# Reading a minibinder interface on a C25 peptidase domain

The target is a C25 family peptidase C-terminal domain-containing protein from Porphyromonas gingivalis.

Target sequence: DTWTVFGDPSLLVRTLVPTEMQVTAPANISASALTFEVACDYNGAIATLSDDGDMVGTAIVKDGKAIIKLNESIADETNLTLTVVGYNKVTVIKDVKVEGTSIADVANDKPYTVAVSGKTITVESPAAGLTIFDMNGRRVATAKNRMVFEAQNGVYAVRIATEGKTYTEKVIVK

The site is mostly strands and loops. One part includes target residues Ile46, Asp54, Met55, Ile60 and Lys62, and another includes Phe133, Met135, Ala157 and Lys170. The binder has 64 residues in three helices.

Starting binder: QNFAPMFKSLEDESEDTAMDIFLIMLEHRVNVMRKAGASPAEVQRTAREMIRAFRRFLARKRAQ

All structures here are computed, and every effect on binding is a prediction drawn from them, not a measurement. Each mutant is built on, and compared with, the best binder so far, called the working design.

## 1. What does Arg55Leu do?

Binder Arg55, in helix 3, only grazes target Gly44 and Ile60. Predicted binding is essentially unchanged, so the starting binder remains the working design. The pose shifts and leucine finds no steady partner, suggesting that this position contributes little.

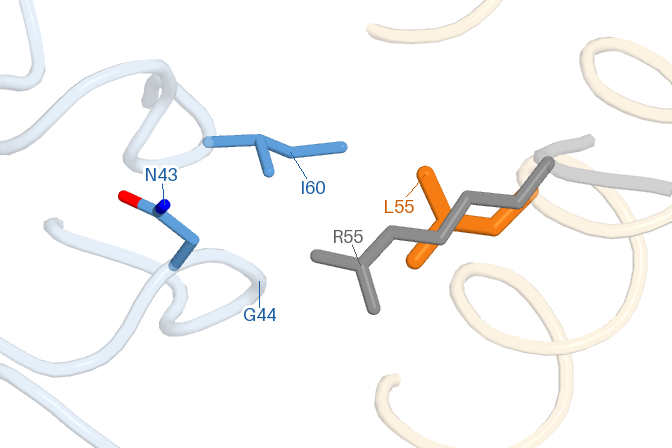
Arg55Leu with target Asn43, Gly44 and Ile60; in close-ups the old side chain is gray, the new one orange and the target's residues blue. These views use one predicted model apiece and draw its polar contacts as dashes; the description keeps to bonds found in a majority of the models.

## 2. How does Ser9Ala affect binding?

In helix 1, binder Ser9 hydrogen-bonds to the backbone of target Gly137, and both rests against and makes a backbone hydrogen bond to target Arg139. Predicted affinity stays about level, and the mutation is not kept. In a shifted pose, alanine retains both Arg139 contacts and touches target Phe133, so the hydroxyl seems dispensable.

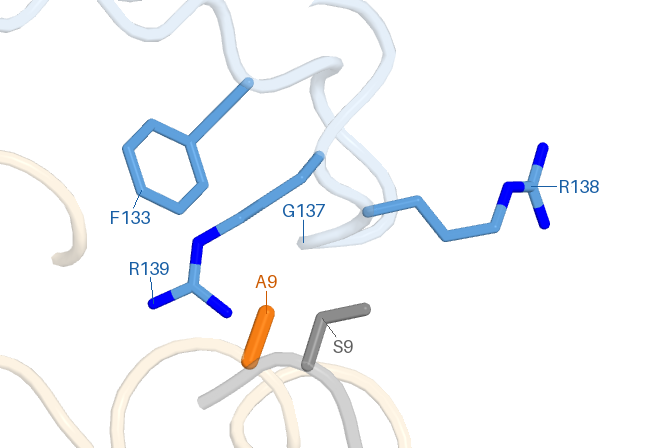
Ser9Ala with target Phe133, Gly137 and Arg139.

## 3. What happens with Ile21Ser?

Binder Ile21, in helix 2, lies against target Phe133 and Ala157. The mutant is a far poorer predicted binder and is discarded. It cannot be placed reliably on the target, probably because small, polar serine leaves this hydrophobic patch uncovered.

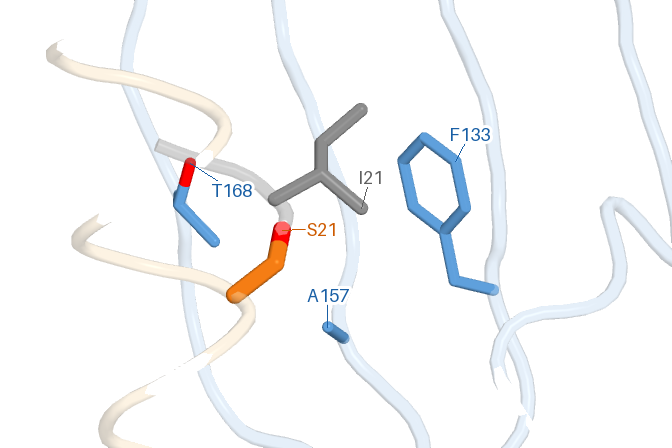
Ile21Ser with target Phe133, Ala157 and Thr168.

## 4. What difference does Ile51Leu make?

Binder Ile51, in helix 3, presses against target Ile46. The modelled interaction is about as strong as before, so isoleucine stays. Leucine keeps the contact, apparently doing the same hydrophobic job. The pose shifts, bringing binder Met19 onto target Ile60 and binder Leu26 onto Ile46, without a clear benefit.

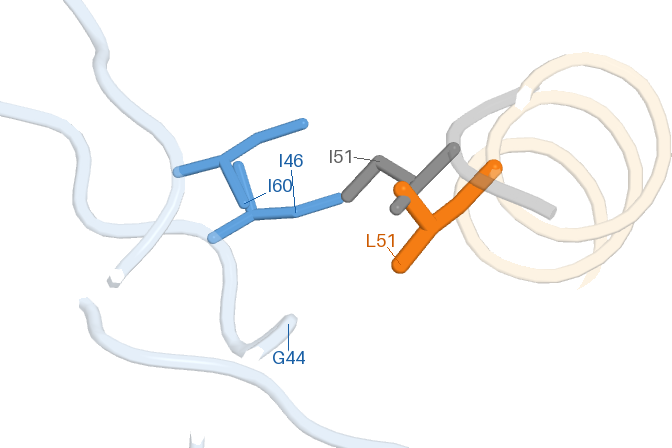
Ile51Leu with target Gly44, Ile46 and Ile60.

## 5. How does His28Asn fare?

Binder His28, in helix 2, sits on target Met135 and Val155. Predicted binding is stronger, and this mutant becomes the working design. Asparagine touches the same pair, while a shift in pose brings binder Met19 against target Ile60. The smaller side chain may let the helix settle more comfortably.

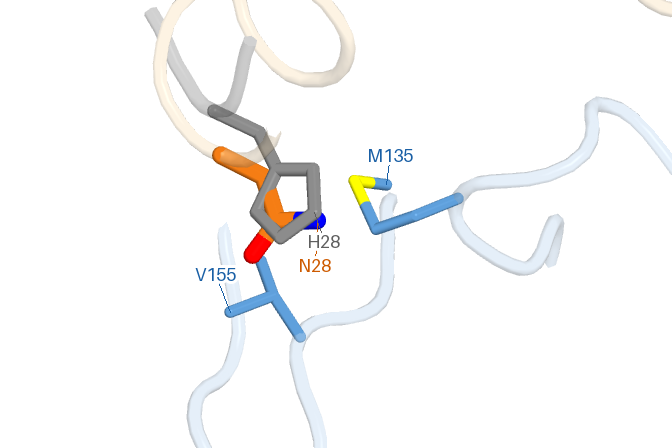
His28Asn with target Met135 and Val155.

## 6. What follows from Arg48Met?

In helix 3, binder Arg48 hydrogen-bonds to the backbone of target Thr2 and leans on target Trp3. Predicted affinity is higher, so the mutation is carried forward. Methionine gives up both contacts and merely brushes target Tyr87. An uncharged side chain may suit this spot, but the contacts do not explain the gain.

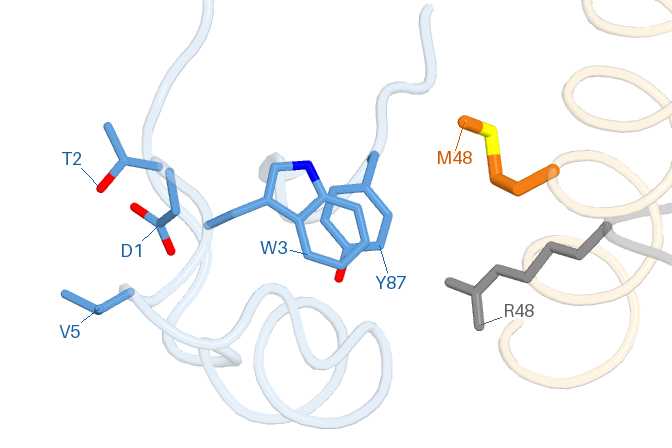
Arg48Met with target Thr2, Trp3 and Tyr87.

## 7. What does Asn31Thr change?

Binder Asn31, in helix 2, rests on target Met55. The modelled interaction gets weaker, and asparagine is retained. Threonine makes no lasting contact, perhaps because its branched side chain has less reach.

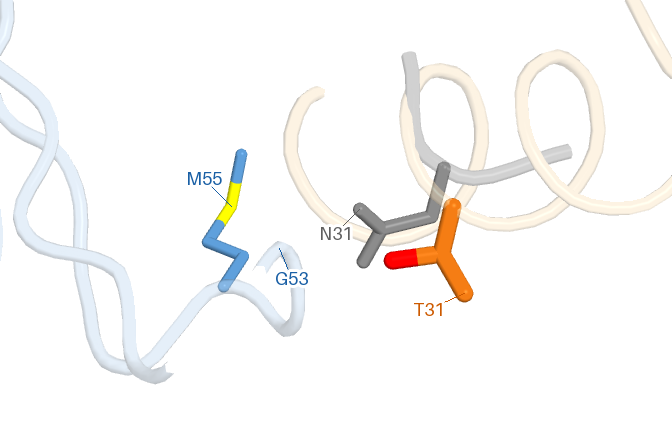
Asn31Thr with target Gly53 and Met55.

## 8. What do Ser9Gly, Met19Glu and Glu27Gln do together?

Binder Ser9 contacts target Gly137 and Arg139. In helix 2, binder Met19 now only skims target Ile60, while binder Glu27 touches target Met55 and forms a salt bridge with target Lys170. The triple mutant is a better predicted binder and becomes the working design.

Binder Gly9 keeps the backbone hydrogen bond to Arg139, and Gln27 trades its salt bridge for light contacts with target residues 55–58, Asn71 and Lys170. Salt bridges appear between binder Glu19 and target Lys62, and between binder Arg34 and target Asp54. These may help, but no single mutation can be credited.

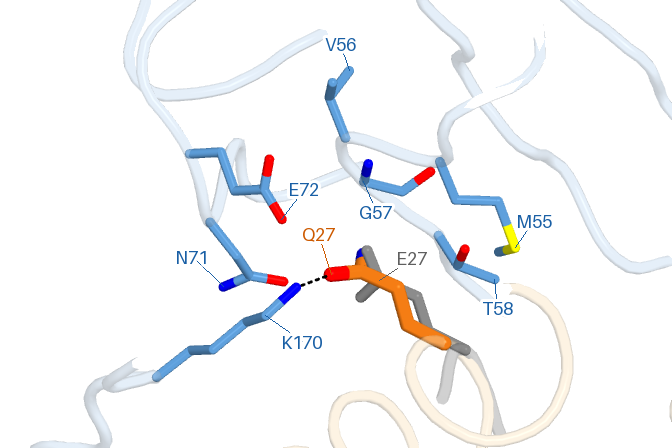
Glu27Gln with target Met55, Thr58, Asn71 and Lys170.

## 9. How do Gly9Leu, Ile24Asp and Lys35Met combine?

Binder Gly9 makes its backbone hydrogen bond to target Arg139. In helix 2, binder Ile24 nestles against target Met135, Ala157 and Lys170, and binder Lys35 currently has no steady partner. Predicted binding is much weaker, and all three mutations are dropped. No dependable pose emerges. Aspartate's charge in a largely hydrophobic patch is a plausible cause, though the other mutations could contribute.

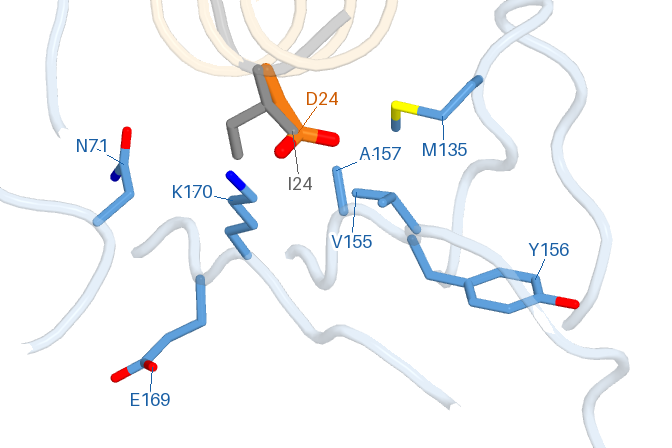
Ile24Asp, laid onto the working design's pose, with target Met135, Ala157 and Lys170.

## 10. What is the effect of Leu26Val?

Binder Leu26, in helix 2, makes glancing contact with target Thr58. Predicted affinity is lower, so leucine stays. Valine holds no steady contact, while binder Met25 loses target Gly137 and binder Arg34 loses target Gly53. Valine is less favorable in helices and may disturb how this one sits.

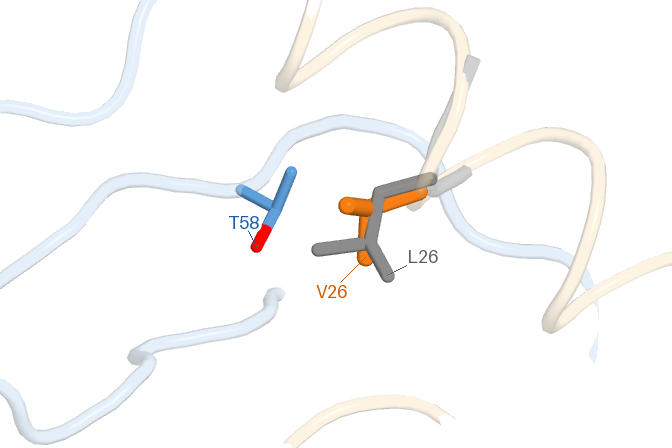
Leu26Val with target Thr58.

## 11. How does Lys35Arg compare?

Binder Lys35, in helix 2, still lacks a steady target partner. Predicted binding hardly moves, and the working design stands. Arginine forms a salt bridge with target Asp54. Binder Glu19 and Gln27 also gain contacts, but binder Met48 loses one with target Ile46, so the changes may cancel.

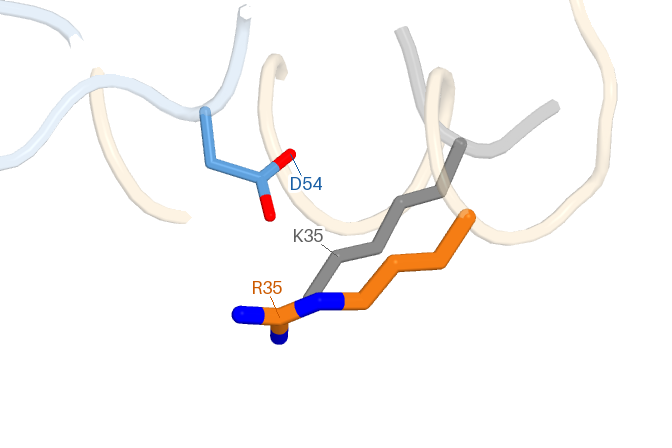
Lys35Arg with target Asp54.

## 12. What does Ile51Thr do?

Binder Ile51 still lies against target Ile46. The modelled interaction gets stronger, and threonine joins the working design. It touches both Ile46 and Ile60 of the target, while binder Phe22, Leu23 and Leu26 gain contacts with target Ile60, Ala59 and Ile46, respectively. Since similarly sized leucine made little difference, a smaller side chain may allow a closer approach.

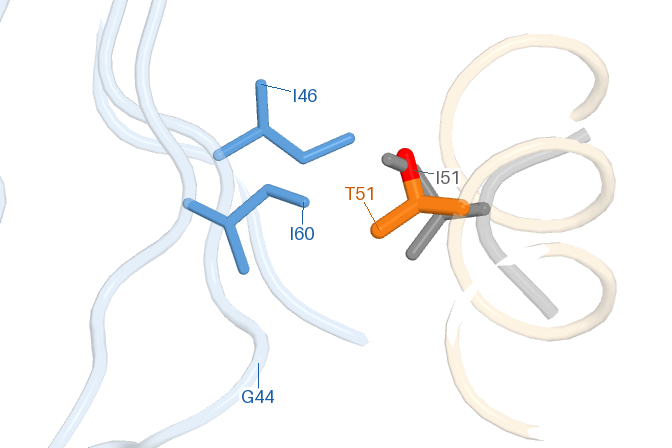
Ile51Thr with target Gly44, Ile46 and Ile60.

## 13. What comes of Met6Phe, Leu10Lys and Gln27Met?

In helix 1, binder Met6 brushes target residues 135–137, and binder Leu10 rests on target Phe133. Binder Gln27 now touches target Met55 and Thr58 and hydrogen-bonds to target Asn71 and Lys170. Predicted affinity is far lower, and the mutant is set aside. Its placement on the target is uncertain. Lysine brings charge to a hydrophobic contact, methionine cannot replace glutamine's hydrogen bonds, and phenylalanine adds bulk, but these effects cannot be separated.

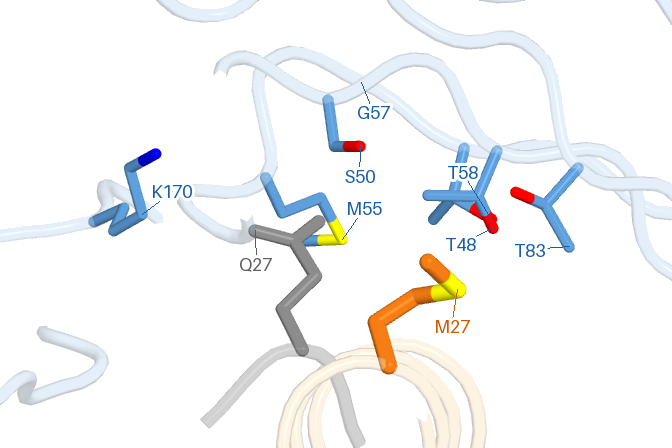
Gln27Met with target Met55, Thr58 and Lys170.

## 14. How does Met6Arg turn out?

Binder Met6 lightly touches the target loop of Met135, Asn136 and Gly137. This mutant is a much poorer predicted binder, so methionine remains. Arginine lies against Asn136, a contact that does not explain so large a loss.

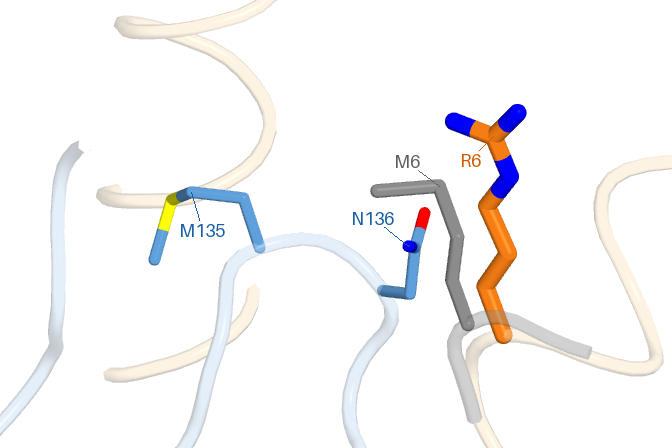
Met6Arg with target Met135 and Asn136.

## 15. What happens with Val30Ser?

Binder Val30, in helix 2, sits against target Met55. Predicted binding is stronger, and the mutation is kept. Serine still touches Met55. Binder Asn31 gains a hydrogen bond to the Met55 backbone and a contact with target Asp54, which also forms a salt bridge with binder Lys35. Although binder Phe22, Leu23 and Leu26 lose the contacts gained with Ile51Thr, the smaller residue may let this end of the helix draw closer.

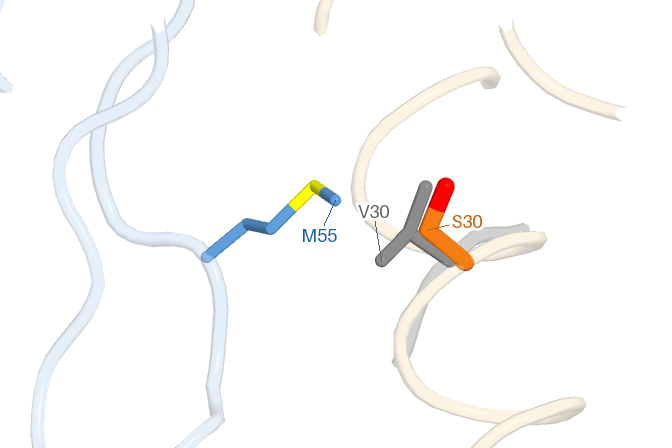
Val30Ser with target Met55.

## 16. What does Lys35Tyr change?

Binder Lys35 now forms a salt bridge with target Asp54. The modelled interaction gets weaker, so lysine stays. Tyrosine hydrogen-bonds to Asp54 but offers no opposite charge. As arginine was tolerated earlier, a positive side chain seems to suit this position.

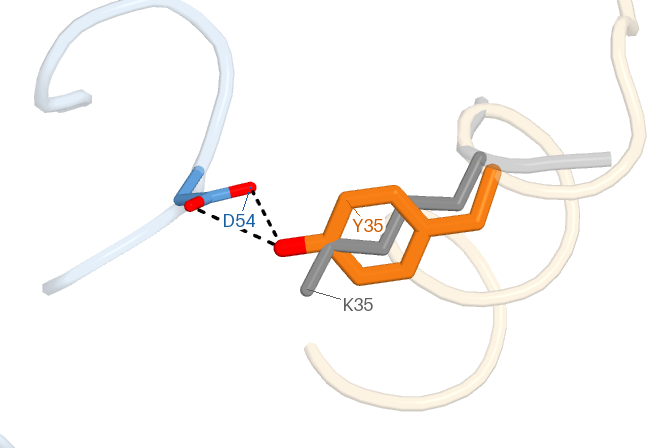
Lys35Tyr with target Asp54.

## 17. How does Glu19Phe fare?

Binder Glu19, in helix 2, forms a salt bridge with target Lys62. Predicted affinity drops sharply, and glutamate is retained. Phenylalanine finds no steady partner, and binder Arg62 ends up near the like-charged target Lys62. Binder Gln27 loses hydrogen bonds to target Thr58 and Asn71, and binder Lys35 loses its salt bridge. Removing the charge pair probably unsettles the wider interface.

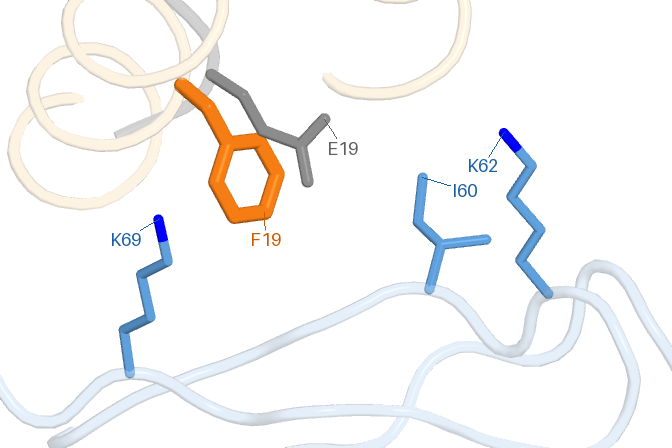
Glu19Phe with target Ile60, Lys62 and Lys69.

## What this target wants from a binder

The best design overall is the working design from mutant 15, carrying Ser9Gly, Met19Glu, Glu27Gln, His28Asn, Val30Ser, Arg48Met and Ile51Thr. Its predicted binding is far stronger than the starting binder's, and its interface is modelled with confidence.

Final binder: QNFAPMFKGLEDESEDTAEDIFLIMLQNRSNVMRKAGASPAEVQRTAMEMTRAFRRFLARKRAQ

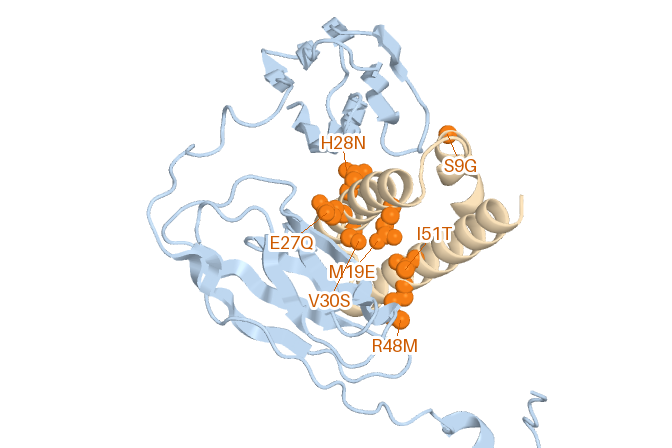
The final complex, with the target pale blue, the binder pale orange and side chains that differ from the start as orange spheres.

The predictions favor hydrophobic side chains over target Phe133, Met135 and Ala157, supplied by binder Leu10, Ile21, Ile24 and Met25. The evidence is most direct for Ile21, since Leu10 and Ile24 change only alongside other mutations and Met25 is untested.

Around this patch, the predictions favor complementary charges: glutamate at binder position 19 for target Lys62, and a positive residue at binder position 35 for target Asp54. Binder Glu13 and Arg34 add salt bridges to target Arg159 and Asp54, while binder Gln27 and Asn31 supply hydrogen bonds. Smaller polar residues are favored at binder positions 28, 30 and 51, as is methionine over arginine at 48.

On the binder, the predictions argue most strongly against serine at 21, arginine at 6 and phenylalanine at 19, and also against valine at 26, threonine at 31 and tyrosine at 35. Placing charges on the hydrophobic patch looks risky too.